Nanobody mutations against the copper chaperone CopZ

The target was CopZ from Actinomycetota, a small chaperone that carries copper ions inside the cell.

Target sequence: MSTTTATTRTVLRAEGFSCPSCVTTIERRLGRLDGVTAVAVRFASARIEVEHDPQRVSVDDLVAAVASVGYAARPA

Starting nanobody (VHH) sequence: QLQLVESGGGLVQAGGSLRLSCTASGSYASMGWFRQGPGKEREFVAYILDRGGKTYYADSVKGRFTISRDNAKNTLYLQMNSLKSEDTAVYYCAAVSAYDYSGFVWGKGTRVTVSS

Predicted structure:
Amino acid sequence: MSTTTATTRTVLRAEGFSCPSCVTTIERRLGRLDGVTAVAVRFASARIEVEHDPQRVSVDDLVAAVASVGYAARPA
Amino acid sequence: QLQLVESGGGLVQAGGSLRLSCTASGSYASMGWFRQGPGKEREFVAYILDRGGKTYYADSVKGRFTISRDNAKNTLYLQMNSLKSEDTAVYYCAAVSAYDYSGFVWGKGTRVTVSS
Repeated sequence: MSTTTATTRTVLRAEGFSCPSCVTTIERRLGRLDGVTAVAVRFASARIEVEHDPQRVSVDDLVAAVASVGYAARPA
Repeated sequence: QLQLVESGGGLVQAGGSLRLSCTASGSYASMGWFRQGPGKEREFVAYILDRGGKTYYADSVKGRFTISRDNAKNTLYLQMNSLKSEDTAVYYCAAVSAYDYSGFVWGKGTRVTVSS
């Protein structure tokens, strides 16, 4: 069951992408956060695009989640 | 070049406490602690964003571990209380360089063994 919620699109600049498996790892980690509705990792441009409810998960929370799987990221 | 040196690891009985230190030899934007248990993947422990910034903890360590920073000594700390056997791991310090933001710089790790 899904509901429509207010969301914001955030783009992060990531560093240290060295292989395609980091895409899956990052997408899985962010997709499990309560309040994230969509994740797209752009390997070639080192960008992470996230749609999220900012009241449930902030930009800082997204940066920390990416750090938790071993990658440095900052808002673009 | 940013370098990180961990210390403070050792053998401790379950229920005990240890404080880990990570001294940085350069400028950094953010720092954190990770750990890797025997035969396991490296996992997140705690992270602190920017100077005086927000702290984050893995669910398995919340309430038991505290991350802190001493800017005068360029040193990151991890206070570990109420240690459990599942906390046994090599603990790694990681930092993002303030100078070039090229990814994480990792320390070589400090071993923590929790015995029952």

Residues are numbered sequentially along each chain, not by an antibody scheme. The site on CopZ comprised a helical face (D60, D61, V63, A64, A67, S68), neighbouring strands (R13 to E15, A72 to P75) and loop residues S58, G70 and Y71. The structures and binding outcomes described here are all predictions, with no measurement behind them. Every mutation was in the nanobody, and each mutant was built on and compared with the current lead, initially the starting design, which had no reliable pose on CopZ.

1. L49K/F104Q ranked lower than the starting design. Hydrophobic side chains in CDR2 and CDR3 gave way to a charged lysine and a polar glutamine, respectively. Neither design could be placed on CopZ with confidence, so contacts could not explain the drop.

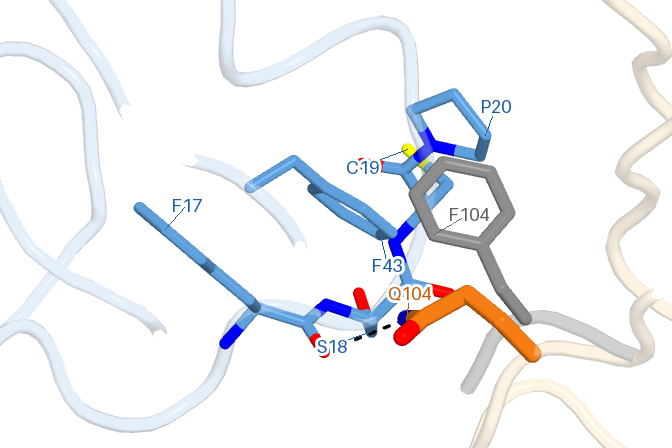
F104Q near target F17, S18, C19, P20 and F43, with the old binder laid onto the new pose, the old side chain in gray, the new in orange and target residues in blue. Throughout, dashed lines are the polar contacts of just the one model drawn; the text follows the consensus of the predictions, so the two can differ.

2. G103L/F104Y gave weaker predicted binding. The pair replaced a flexible CDR3 glycine with a bulky leucine and added a hydroxyl to the adjacent ring. The pose stayed uncertain, and the two effects could not be separated.

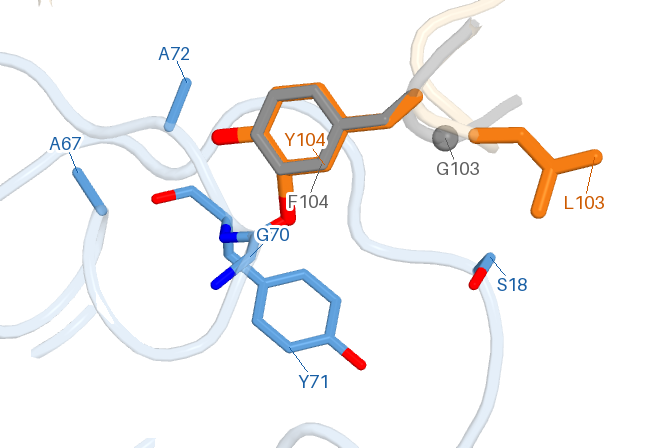
G103L/F104Y with target S18, A67, G70, Y71 and A72, the old binder laid onto the new pose.

3. F104Y alone ranked lower. The added hydroxyl was therefore unfavorable even without leucine beside it. This suggested that binder position 104 preferred a nonpolar ring, though there was no dependable pose to show why.

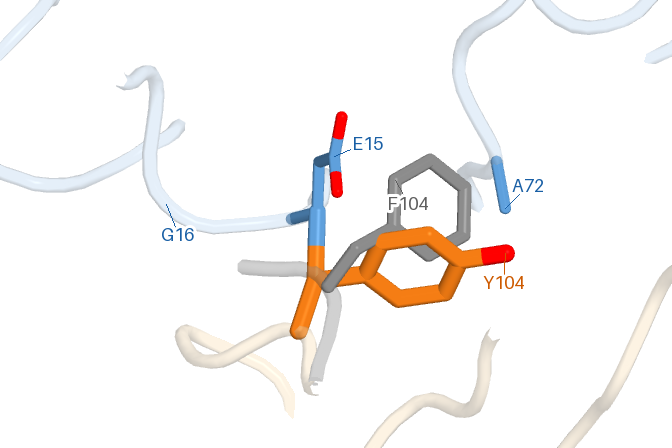
F104Y with target E15, G16 and A72, the old binder laid onto the new pose.

4. With G103E, predicted binding was weaker. Glutamate added a negative charge to CDR3 and removed some backbone freedom, but the pose was too uncertain to implicate either change. The starting design remained the current lead.

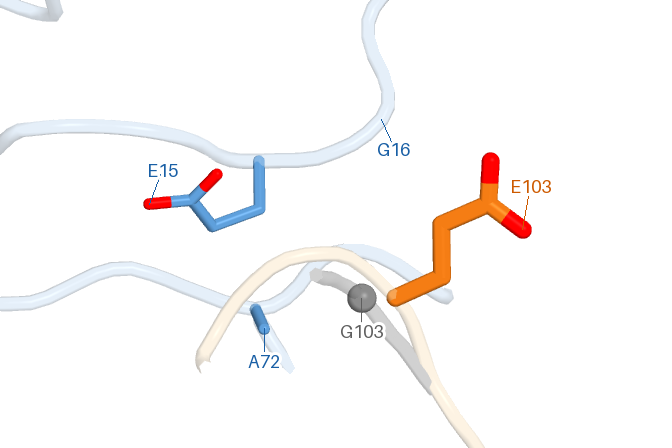
G103E with target E15, G16 and A72.

5. L49F ranked higher and became the current lead. The nanobody now took up a well-defined pose, with F49 in CDR2 resting against D60, V63 and A64 of the target helix. A broad, flat ring probably covered the small valine and alanine side chains more fully than leucine could.

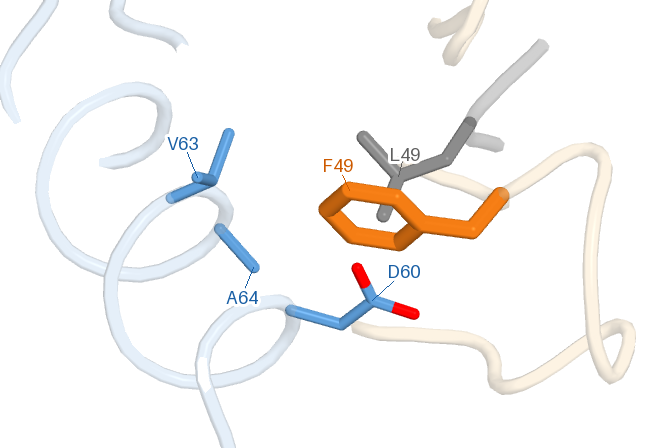
L49F with target D60, V63 and A64.

6. Y56E/G103A made predicted binding far weaker. In the current lead, Y56, just after CDR2, hydrogen-bonded to target D61 and lay against D61 and A64, while binder G103 only grazed target E15 and A72. The mutant lost its defined pose. A glutamate facing the acidic D61 was a plausible cause, although the alanine may have contributed.

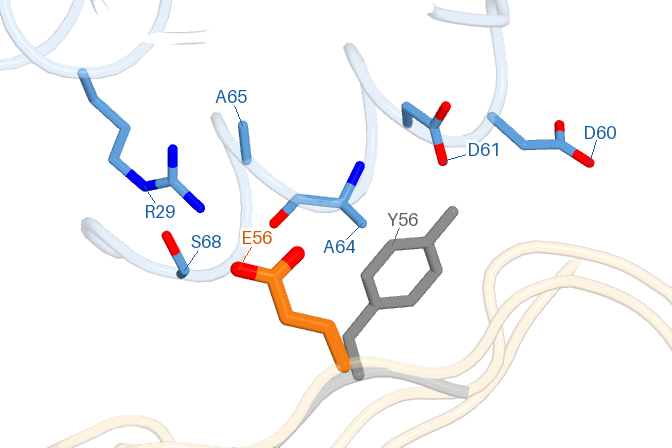
Y56E with target R29, D60, D61, A64, A65 and S68, the mutant laid onto the earlier design's pose.

7. Y47R/Y56S ranked far lower. It removed the tyrosines flanking CDR2: Y47, which had sat against target A67, and Y56, which had engaged target D61 and A64. No reliable pose remained. Neither a long, charged arginine nor a small serine seemed likely to cover the helix as a ring did, but their shares of the loss were unknown.

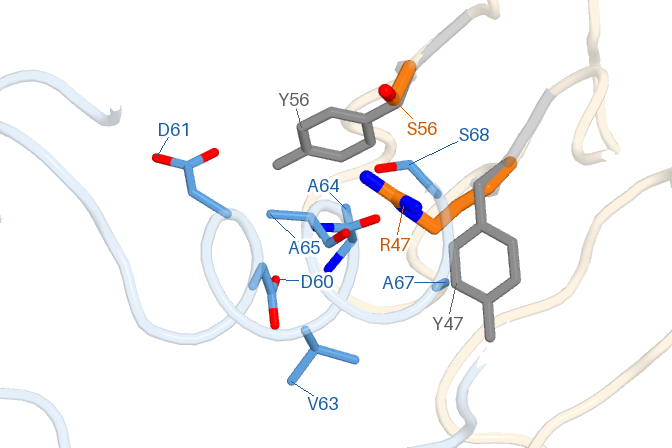
Y47R/Y56S with target D60, D61, V63, A64, A67 and S68, the mutant laid onto the earlier design's pose.

8. A29Y gave far stronger predicted binding and joined L49F in the current lead. The CDR1 alanine had made no consistent contact, whereas tyrosine reached target V63, R74 and P75, spanning helix and strand. Other contacts appeared too: binder F44 with target A67, binder Y47 with target A64, and binder V96 with target A72. The larger side chain seemed to fill a gap and help the whole binding face settle.

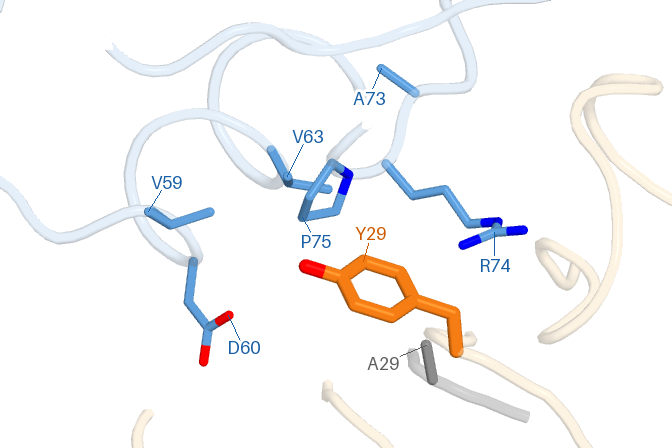
A29Y with target V59, D60, V63, A73, R74 and P75.

9. R51K/S97I ranked about the same and was not kept. At binder position 51 in CDR2, lysine preserved the positive charge and brushed target D60 as arginine had. In CDR3, the backbone hydrogen bond between S97 and target R74 gave way to a marginal contact from isoleucine. That bond was apparently dispensable, unless the two mutations offset each other.

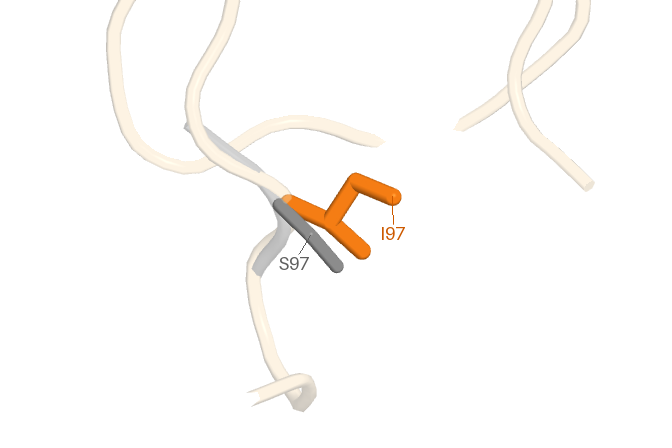
S97I, with no target residue close enough to be drawn.

10. D100Y/Y101F strengthened predicted binding, and both CDR3 mutations passed into the current lead. Binder Y101 had contacted target R13 and R74; F101 kept these and spread across A14, E15, A72 and A73 as well. Binder D100 had shared a backbone hydrogen bond with target R74, which Y100 only skimmed, and binder V96 lost contact with target A72. Shedding the hydroxyl may have let ring 101 lie closer to the strands, but neither mutation was tested alone, so the gain belonged to the pair.

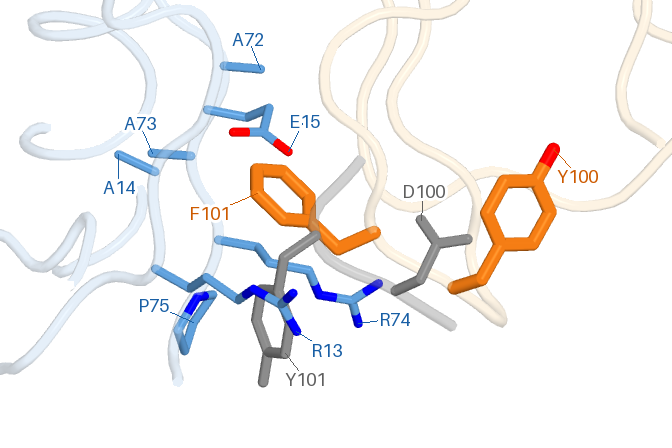
D100Y/Y101F with target R13 to E15 and A72 to P75.

11. F49L/F104D ranked far lower. In the current lead, F49 covered target D60, V63 and A64, and F104 covered target A67, Y71 and A72. Without these rings the nanobody could no longer be placed reliably. Leucine had already ranked below phenylalanine at position 49, and aspartate probably added a penalty by bringing charge to a largely nonpolar patch.

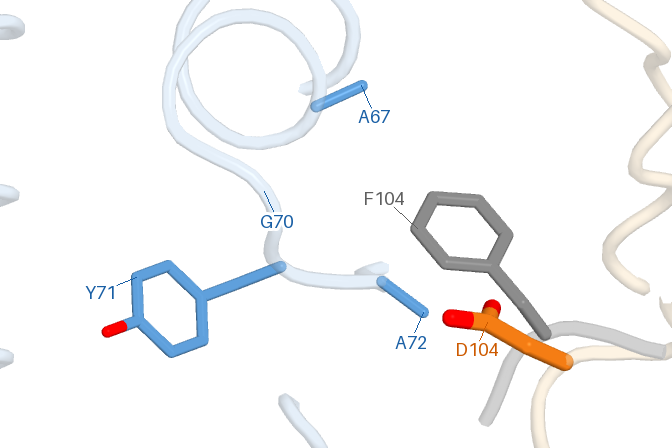
F104D with target A67, G70, Y71 and A72, the mutant laid onto the earlier design's pose.

12. S97K left predicted binding essentially unchanged, and serine was retained. Lysine kept the backbone hydrogen bond with target R74. Together with the isoleucine in mutant 9, this suggested that the side chain at binder position 97 contributed little to the interface.

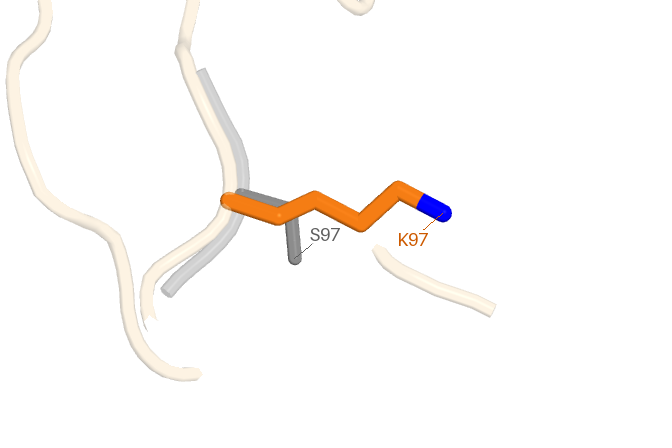
S97K, with no target residue near enough to appear.

13. Y56N ranked lower than the current lead. The tyrosine had hydrogen-bonded to both the backbone and the side chain of target D61 while lying against D61 and A64. Asparagine kept only the A64 contact. Although its amide can donate hydrogen bonds, it was presumably too short to reach D61.

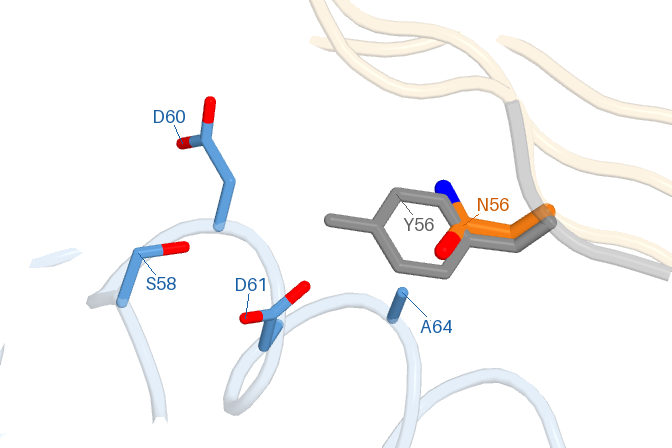
Y56N with target S58, D60, D61 and A64.

14. F101W ranked about level with the current lead and was not carried forward. Tryptophan covered the same target residues as phenylalanine, R13 to E15 and A72 to R74, while binder F104 lost contact with target A67. The strand surface appeared to have room for a larger ring without rewarding it.

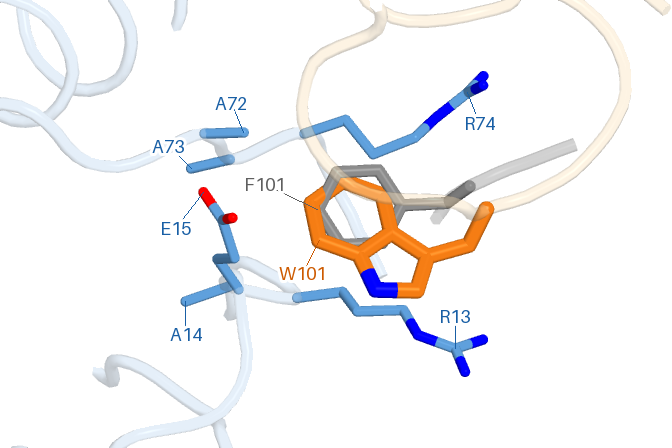
F101W with target R13 to E15 and A72 to R74.

15. For Y56R, predicted binding was far weaker. Arginine might have been expected to pair with target D61, but the tyrosine's hydrogen bonds and packing there were lost. The new side chain instead lay on target A64 and A65, close to the positively charged target R29. Repulsion could explain why this cost more than asparagine had. A new contact between binder K54 and target D61 did not compensate.

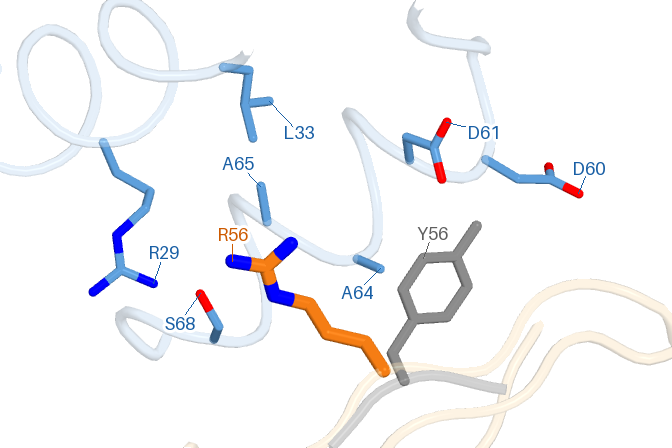
Y56R with target R29, L33, D60, D61, A64, A65 and S68.

16. F49S/Y99S ranked far lower. Serine at binder position 49 still touched target D60 but no longer reached V63 or A64, and binder Y56 lost its hydrogen bond to the backbone of target D61. Position 99 in CDR3 only grazed target R74 with either side chain. The contacts pointed to the missing F49 ring as the likelier cause, though this mutant did not isolate it.

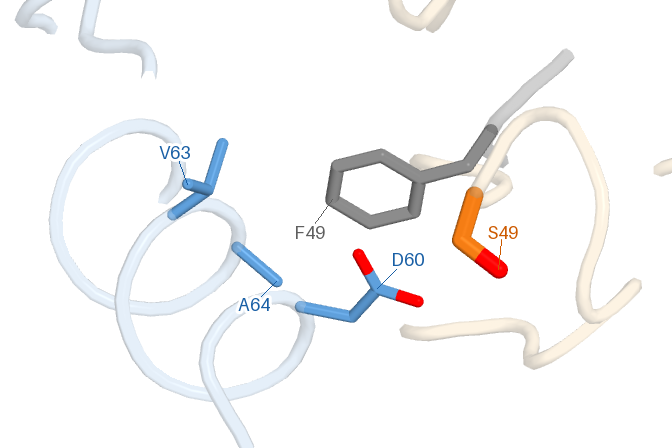
F49S with target D60, V63 and A64.

The best design overall was mutant 10, which carried A29Y/L49F/D100Y/Y101F and ranked far higher than the start, with a confidently predicted interface.

Final sequence: QLQLVESGGGLVQAGGSLRLSCTASGSYYSMGWFRQGPGKEREFVAYIFDRGGKTYYADSVKGRFTISRDNAKNTLYLQMNSLKSEDTAVYYCAAVSAYYFSGFVWGKGTRVTVSS

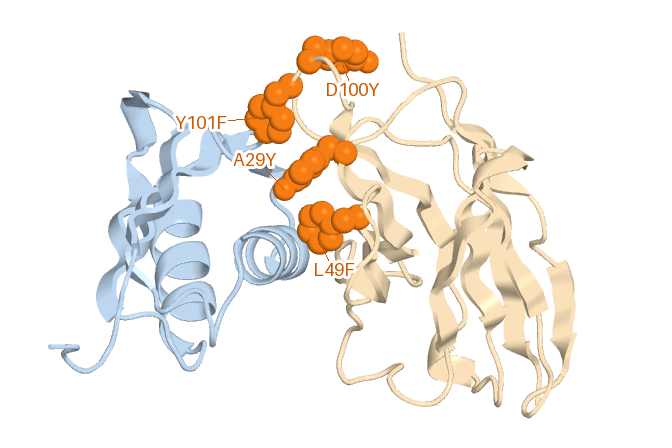
The whole final complex, with CopZ in pale blue, the nanobody in pale orange and side chains that differ from the start as orange spheres.

The predictions favored a binder that laid aromatic rings over the small nonpolar side chains of the CopZ helix and the adjoining strands. Along the helix, binder F49 covered target D60, V63 and A64, binder Y47 covered A64 and A67, and binder F44 covered A67 and S68. Toward the strands, binder F104 met target A67, Y71 and A72, binder Y29 met R74 and P75, and binder F101 spanned R13 to E15 and A72 to R74. The clearest single gains came from tyrosine at binder position 29 and phenylalanine at 49, while 101 accepted phenylalanine or tryptophan.

Polar contacts bordered this patch. Binder position 56 favored tyrosine, which could both pack on the helix and hydrogen-bond to target D61. In the final model, binder R51 and K54 formed salt bridges with target D60 and D61, respectively, although the value of those charges went untested. Binder S97 and A98 made backbone hydrogen bonds with target R74, and position 97 tolerated quite different side chains.

The predictions disfavored smaller, nonaromatic residues at binder position 49, and short or charged ones at 56, notably arginine near target R29. Every mutant that replaced binder Y47, G103 or F104 also ranked lower, so the results favored keeping them, though that evidence came from paired mutations or uncertain poses.